A glutamate on one helix of acylphosphatase stands out in the site where this nanobody docks: a loop of the binder cradles it, offering backbone hydrogen bonds and nonpolar side chains. Around it lie other acidic residues, aromatic rings and a neighboring helix.

The target sequence is: MIHKEILVKGKVQGVYFRATAKSVADKMGIRGAVKNTPDGHVWIAAEGPEGVLEEFIDWCRYGPSGAEVSHLEVTEGPLRHYPDFDILRK

The starting nanobody is: DVQLVESGGGLVQPGGSLRLSCVASGFTFSKYSMGWVRQAPGKGLEWVSEILLRGFAFYADSVKGRFAISRDNAKNTLYLQMNRLKPEDTAVYYCARGEVWLQKIEYAGQGTQVTVSS

Folding the sequences together gives this model.
């Protein structure tokens, strides 16, 4: 189990990114959270096995069909032990 | 132009197996999740299986443990191995691009008929 923070940049807000990411994460058994940032990005915390997170990060690179991802920033951090994968408010 | 061409359907007895293939063209296959949907006679579309870019796969409950989705990105080909087939698996099977488990189908092929009957 590892923890990654993913910052998704591009045309990524208002394209169902958060809802679709939750659906993918739930299917993959990934725990964490997703939110829109005030500066126009999508922020994701994701916890799971390393191979599963690699697949999820690759999915984030292209996103849902309406998204245009230009850049992805991935950093590792300590486990936060999320109980599920949630869309955070503001 | 995006094209998806299914093949491998046919008539089989209950308990039998089939392998469906879908050849894709007109897009960079390796950058998309792909799925299978099916339509039984007189019914709506039913999502069957999805596969992500690196091969993580998930399934409808009705086929889990019996069907296996796979992809060969070098050949632009999606597969569905169907084992222990039941009469209720009888349907036209479509290869699809999109978030197919969310019923967001961007493109689909013409389908291939699978008939499971004694």
């Amino acid at each position: 189990m590892i923890h990654k923070e993913i910052l998704v940049k591009g045309k990524v807000q208002g394209v169902y990114f958060r809802a679709t990411a939750k659906s993918v994460a739930d299917k993959m058994g990934i725990r964490g959270a997703v939110k829109n940032t005030p500066d126009g990005h999508v922020w994701i915390a994701a916890e799971g096995p390393e191979g599963v997170l690699e697949e999820f990060i690759d999915w984030c690179r292209y996103g849902p069909s309406g998204a245009e991802v230009s850049h992805l920033e991935v950093t590792e951090g300590p486990l936060r032990h999320y109980p599920d994968f949630d869309i955070l408010r503001k | 132009d995006v094209q998806l061409v299914e093949s491998g359907g046919g008539l089989v007895q209950p308990g039998g197996s089939l392998r469906l293939s879908c050849v894709a063209s007109g897009f960079t296959f390796s950058k998309y999740s792909m799925g299978w949907v099916r339509q039984a006679p007189g019914k709506g579309l039913e999502w069957v299986s999805e596969i992500l870019l690196r091969g993580f796969a998930f399934y409808a409950d009705s086929v889990k443990g019996r069907f296996a989705i796979s992809r060969d990105n070098a050949k632009n080909t999606l597969y569905l191995q169907m084992n222990r087939l039941k009469p209720e698996d009888t349907a036209v099977y479509y290869c699809a691009r999109g978030e197919v488990w969310l019923q967001k189908i961007e493109y689909a092929g013409q389908g291939t008929q699978v008939t499971v009957s004694s």

All structures and binding outcomes here come from computation, and none has been measured. Residues are numbered sequentially along each chain, without an antibody numbering scheme. Each variant is built from, and compared with, the best design so far, called the parent sequence.

## Positions 53 and 56

What does L53R/F56Y do? The binder's Leu53 lies against target Tyr62, its Phe56 covers target Lys27, Met28 and Glu55, and both hydrogen-bond to that glutamate through the backbone. Predicted binding is far weaker. No reliable complex emerges, perhaps because both swaps bring polar groups into snug packing sites.

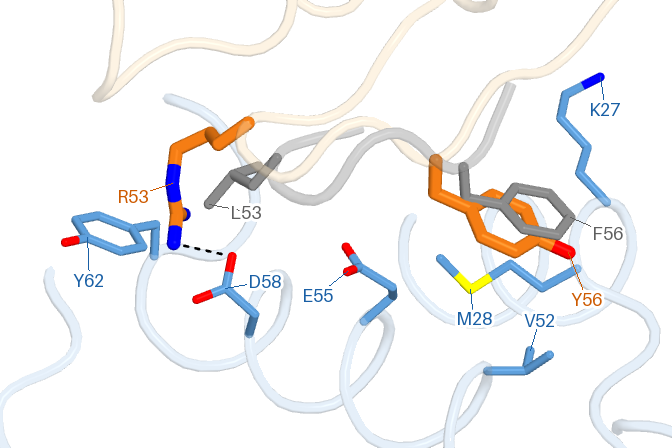
L53R/F56Y near target Lys27, Met28, Glu55 and Tyr62, with old side chains in gray, new ones in orange and target residues in blue. Throughout, dashed lines are the polar contacts of just the one model drawn; only those that persist from model to model count as bonds in the text.

## Positions 54 and 102

How does R54K/L102H fare? Binder Arg54 forms salt bridges with target Glu54 and Asp58, while binder Leu102 rests on target Ser23. The pair is computed to be highly unfavorable, and the docking becomes uncertain. Lysine keeps the charge but may not span both acids as arginine's broad tip does; the histidine could also be responsible.

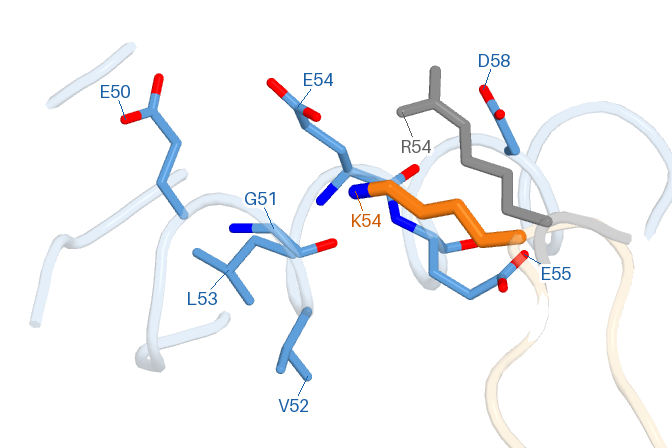
R54K overlaid on the parent's pose, near target Glu54, Glu55 and Asp58.

## Positions 31 and 33

What about K31I/S33L, in the first binding loop? Lys31 leans on the target's Tyr62, and the binder's Ser33 has no lasting partner. Predicted binding is stronger, and this becomes the parent sequence.

Ile31 keeps the tyrosine contact, Leu33 reaches target Trp59, and binder Glu106 settles against target Ser65. Nonpolar side chains plausibly suit these aromatic rings, though neither swap can be credited alone.

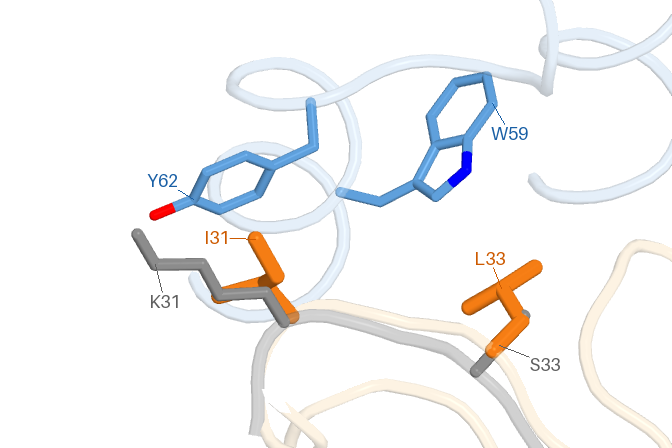
K31I/S33L beside target Trp59 and Tyr62.

## Positions 101 and 102

What happens with W101F/L102R, in the third loop? Trp101 hydrogen-bonds to target Ser23 and packs against it and Val24; binder Leu102 now only grazes target Thr20 and Ser23. The variant's predicted binding is much weaker, with no dependable placement. Phenylalanine lacks tryptophan's hydrogen-bond donor, and arginine may be unwelcome on a helix already bearing the target's Lys27.

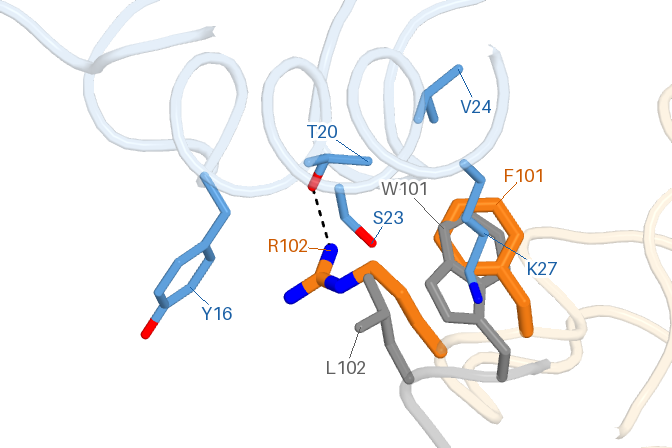
W101F/L102R with target Thr20, Ser23, Val24 and Lys27.

## Positions 32 and 103

Does Y32H/Q103G make a difference? Neither Tyr32 nor Gln103 of the binder touches the target consistently. The change is computed to be favorable, and both swaps are carried forward.

The new residues make no steady contact either, and binder Glu106 stops packing on target Ser65, so the contacts do not explain the gain. An effect on loop shape is one possibility.

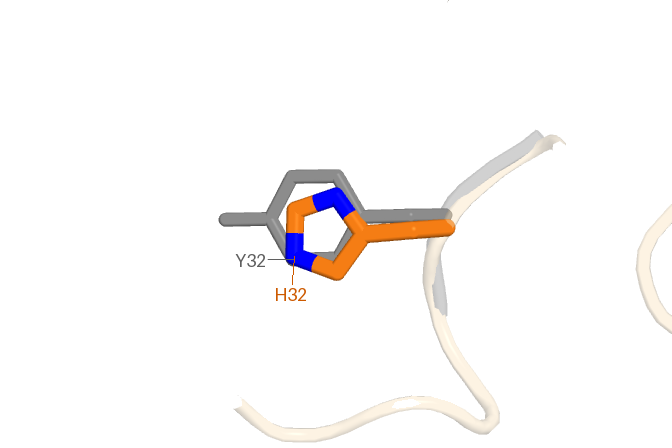
Y32H, with no target residue close enough to draw.

## Positions 31 and 102

Where does I31L/L102N lead? Binder Ile31 sits on target Tyr62, and binder Leu102 brushes target Thr20 and Ser23. Predicted binding turns out far weaker.

Leu31 scarcely reaches the tyrosine, and Asn102 only skims the threonine. Among other shifts, binder Leu33 moves from target Trp59 to Tyr62, which binder Leu53 no longer covers. Different branching at 31 or added polarity at 102 may unsettle the wider fit.

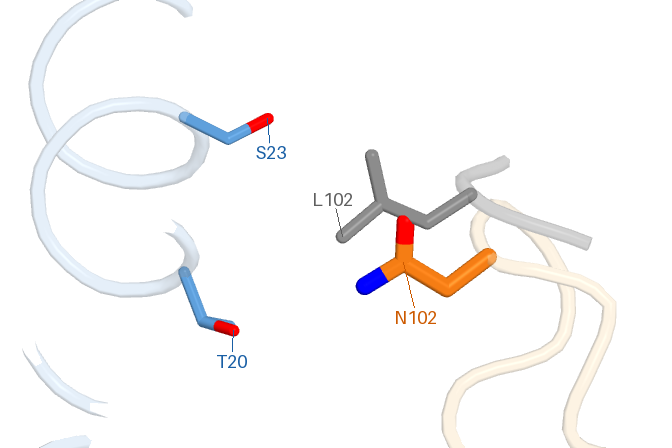
L102N next to target Thr20 and Ser23.

## Back to 53 and 56

How does L53R/F56Y behave in the current parent sequence? Leu53 now contacts target Asp58 as well as Tyr62, and the binder's Phe56 still covers target Lys27, Met28 and Glu55. Again, predicted binding is much weaker.

This time there is a structure to inspect. Arg53 keeps the tyrosine but leaves the aspartate, while Tyr56 trades target Lys27 and Met28 for Val52 and loses its backbone bond to Glu55. Between them, binder Arg54 loses its salt bridge to target Asp58, suggesting that the loop sits less well.

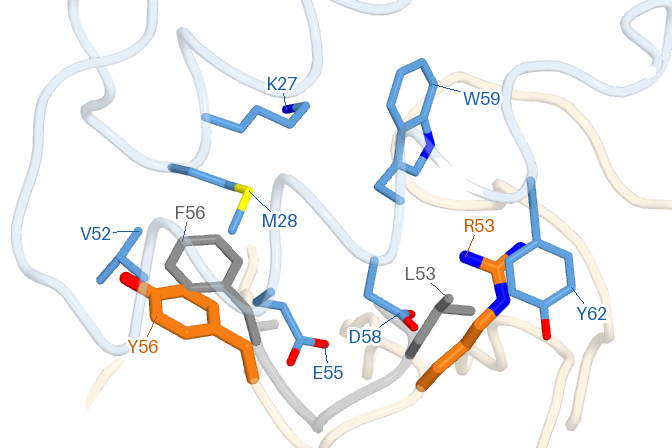
L53R/F56Y among target Lys27, Met28, Val52, Glu55, Asp58 and Tyr62.

## Positions 56 and 104

What comes of F56I/K104S? The binder's Phe56 spreads across target Lys27, Met28 and Glu55, whereas its Lys104 hardly meets target Tyr16 and Thr20. These swaps are computed to be very unfavorable and yield no trustworthy pose. Isoleucine is nonpolar but may be too short to replace the ring, although the serine could contribute too.

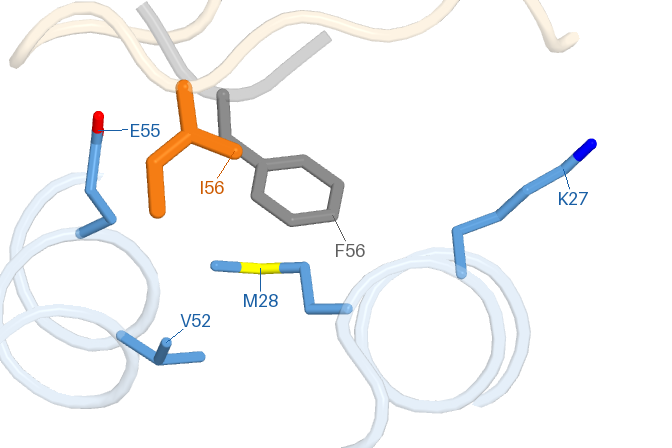
F56I beside target Lys27, Met28, Val52 and Glu55.

## Back to 54 and 102

What is the effect of R54N/L102S? Arg54 pairs with the target's Glu54 and Asp58, and the binder's Leu102 lightly touches target Thr20 and Ser23. Far weaker predicted binding follows, without a well-defined complex. Short, neutral asparagine cannot form salt bridges, a likely cost, and serine offers little of leucine's nonpolar surface.

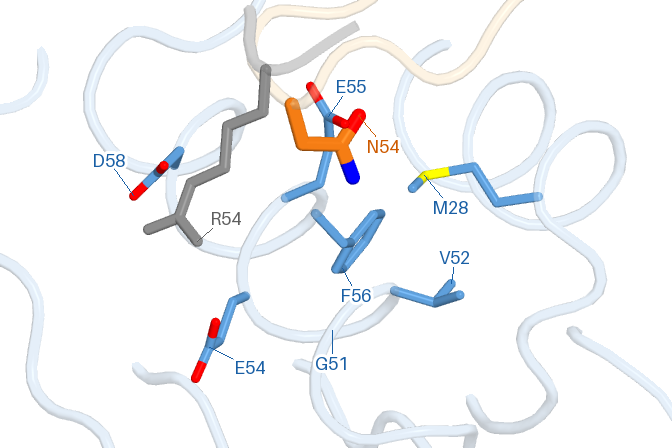
R54N superimposed on the parent's pose, near target Glu54, Glu55 and Asp58.

## Positions 33 and 104

How does L33P/K104R compare? Binder Leu33 rests against target Trp59, and binder Lys104 is at the edge of contact with target Tyr16 and Thr20. Here predicted binding is stronger, making this the new parent sequence.

Pro33 only grazes the tryptophan, but Arg104 hydrogen-bonds to target Thr20. Binder Arg54 and Glu106 also gain packing on target Asp58 and Ser65, respectively. Arginine's reach may help, as may proline's stiffening of the backbone; their shares cannot be separated.

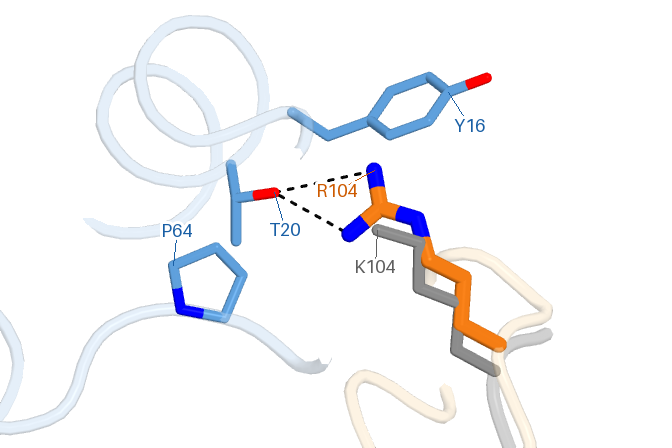
K104R with target Tyr16, Thr20 and Pro64.

## Positions 53 and 102

What does L53Q/L102V change? Leu53 packs against target Asp58 and Tyr62, and binder Leu102 now sits against target Thr20 and Ser23. The result is computed to be strongly unfavorable. Gln53 makes only glancing contacts along its stretch of helix, and Val102 just brushes the serine. Both positions seem to lose the close fit that leucine provides.

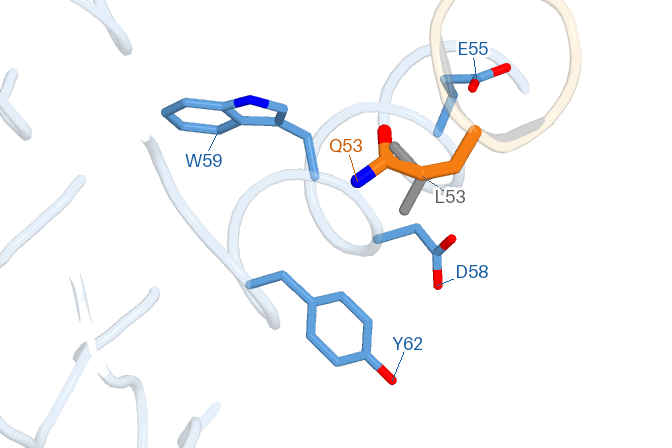
L53Q facing target Glu55, Asp58, Trp59 and Tyr62.

## Positions 56 and 102

And F56M/L102P? The binder's Phe56 lies over target Lys27, Met28 and Glu55, and its Leu102 over target Thr20 and Ser23. Predicted binding is much weaker, and the nanobody cannot be placed with confidence. Flexible methionine may be a poor substitute for a flat ring, and proline could distort the third loop.

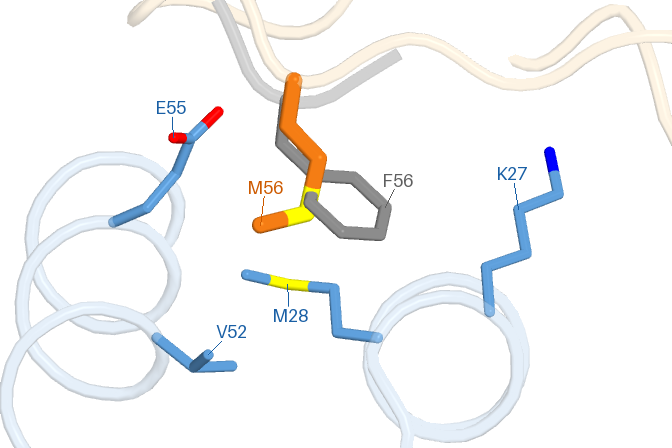
F56M near target Lys27, Met28, Val52 and Glu55.

## Positions 55 and 101

How does the interface respond to G55D/W101Q? Binder Gly55 makes a backbone hydrogen bond to target Glu55, while binder Trp101 engages target Ser23 and Val24. This combination is computed to be highly unfavorable, leaving no convincing arrangement. Aspartate would put a negative charge beside the glutamate, probably repelling it, and glutamine lacks tryptophan's wide packing face.

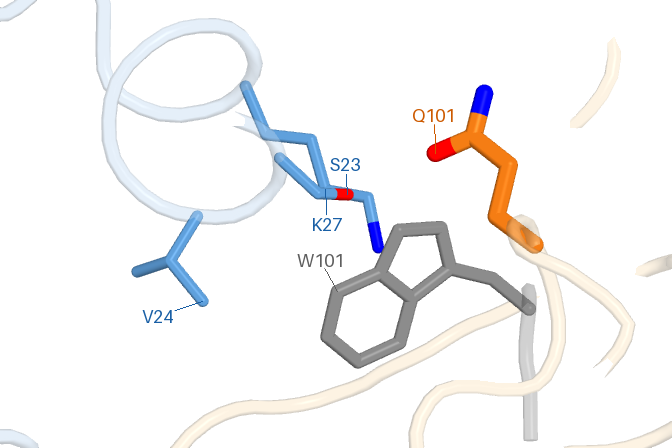
W101Q alongside target Ser23, Val24 and Lys27.

## Positions 52 and 99

What follows from L52H/E99Y? Leu52 nestles against target Met28 and Glu55. The binder's Glu99 touches target Pro64 and hydrogen-bonds to Ser65, including its backbone. Binding is predicted to be far weaker, with the pose unresolved. Histidine may be too polar for the methionine, and tyrosine is unlikely to reproduce a carboxylate's hydrogen bonds.

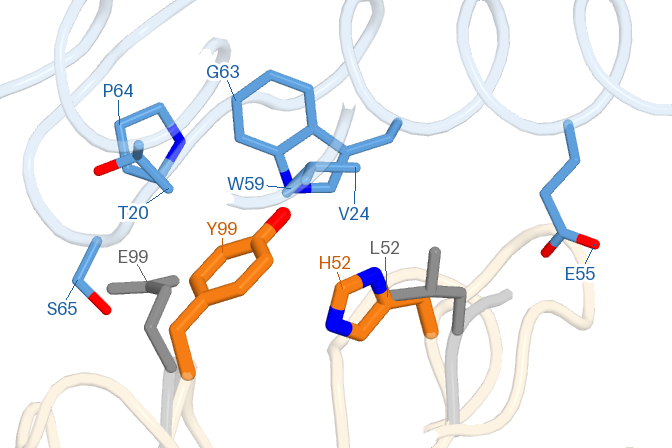
L52H/E99Y laid onto the parent's pose, with target Val24, Glu55, Trp59, Pro64 and Ser65.

## Back to 52 and 99

What if the swaps are L52Y/E99I? The same contacts are involved: binder Leu52 with target Met28 and Glu55, and binder Glu99 with target Pro64 and Ser65. This pair, too, is computed to be very unfavorable.

Tyr52 lies on target Val24 and Met28, and Ile99 finds target Trp59. The hydrogen bonds from position 99 are gone, as is the one from binder Trp101 to target Ser23. New nonpolar contacts apparently do not repay those losses.

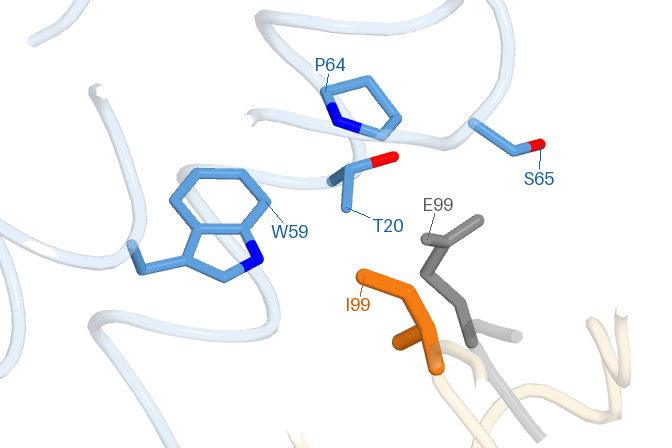
E99I among target Thr20, Trp59, Pro64 and Ser65.

## Threonine at 54, valine at 102

How does R54T/L102V turn out? Binder Arg54 bridges target Glu54 and Asp58, and binder Leu102 contacts target Thr20 and Ser23. Predicted binding is much weaker, and no clear docking results. As with the other replacements at these positions, losing arginine's charged tip, leucine's shape or both is the likely cause.

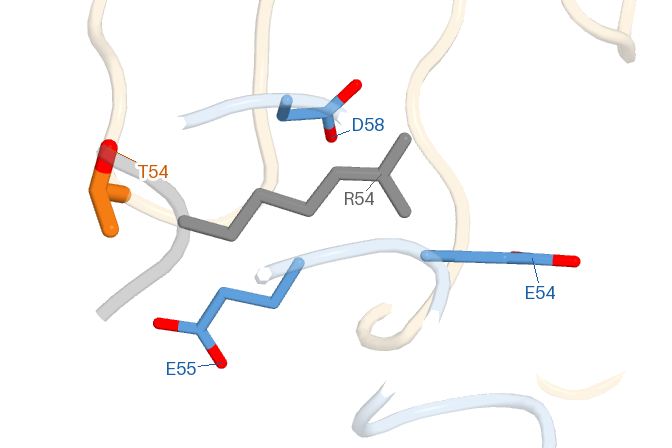
R54T beside target Glu54, Glu55 and Asp58.

## Back to 56 and 104

What does F56Y/R104K bring? Phe56 meets target Lys27, Met28 and Glu55, and the binder's Arg104 hydrogen-bonds to target Thr20. The variant is computed to be strongly unfavorable and has no reliable pose. Earlier parents dock with lysine at 104, so suspicion falls on tyrosine's extra hydroxyl, though F56Y is never tested alone.

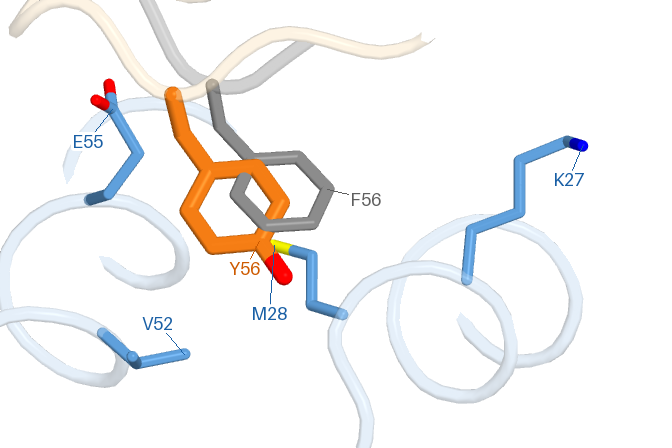
F56Y with target Lys27, Met28, Val52 and Glu55.

## Positions 31 and 104

Where does I31G/R104Y land? The binder's Ile31 presses on target Tyr62, and its Arg104 bonds to target Thr20. Predicted binding is far weaker than the parent's. Gly31 retains only a trace of contact with the ring, and Tyr104 finds no steady partner. Lost packing and a lost hydrogen bond could each contribute.

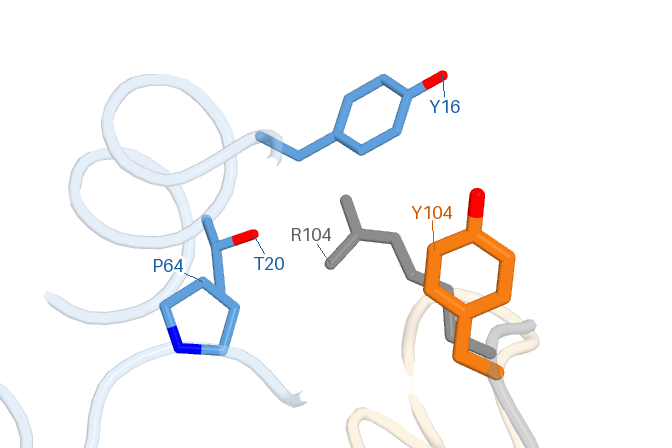
R104Y near target Tyr16, Thr20 and Pro64.

## What this target wants

The best design is the one produced by L33P/K104R. It differs from the start by K31I/Y32H/S33P/Q103G/K104R, its predicted binding is far stronger, and its interface is modelled with confidence.

Its sequence is: DVQLVESGGGLVQPGGSLRLSCVASGFTFSIHPMGWVRQAPGKGLEWVSEILLRGFAFYADSVKGRFAISRDNAKNTLYLQMNRLKPEDTAVYYCARGEVWLGRIEYAGQGTQVTVSS

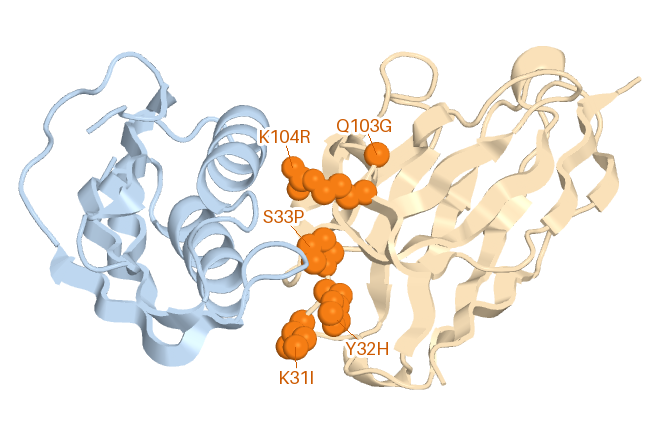
The final complex, with the target in pale blue, the binder in pale orange and side chains that differ from the start as orange spheres.

The predictions favor a second binding loop that holds target Glu55 through backbone hydrogen bonds. On the binder, that means leucines at 52 and 53 for target Met28 and Tyr62, arginine at 54 for target Glu54 and Asp58, glycine at 55, and phenylalanines at 56 and 58 against target Lys27.

In the third loop, they favor glutamate at 99 for target Ser65, tryptophan at 101 for target Ser23 and Val24, leucine at 102 on the same helix, and arginine at 104 reaching target Thr20. In the first, isoleucine at 31 suits target Tyr62. The binder's His32, Pro33 and Gly103 belong to favorable pairs despite little or no direct contact.

Because every swap comes with a partner, these preferences are inferences. Still, the predictions argue against polar or smaller replacements for the interface leucines, an acid facing target Glu55, and giving up hydrogen bonds for nonpolar bulk. Even mild-looking swaps such as R54K, F56Y and W101F appear only in variants with far weaker predicted binding.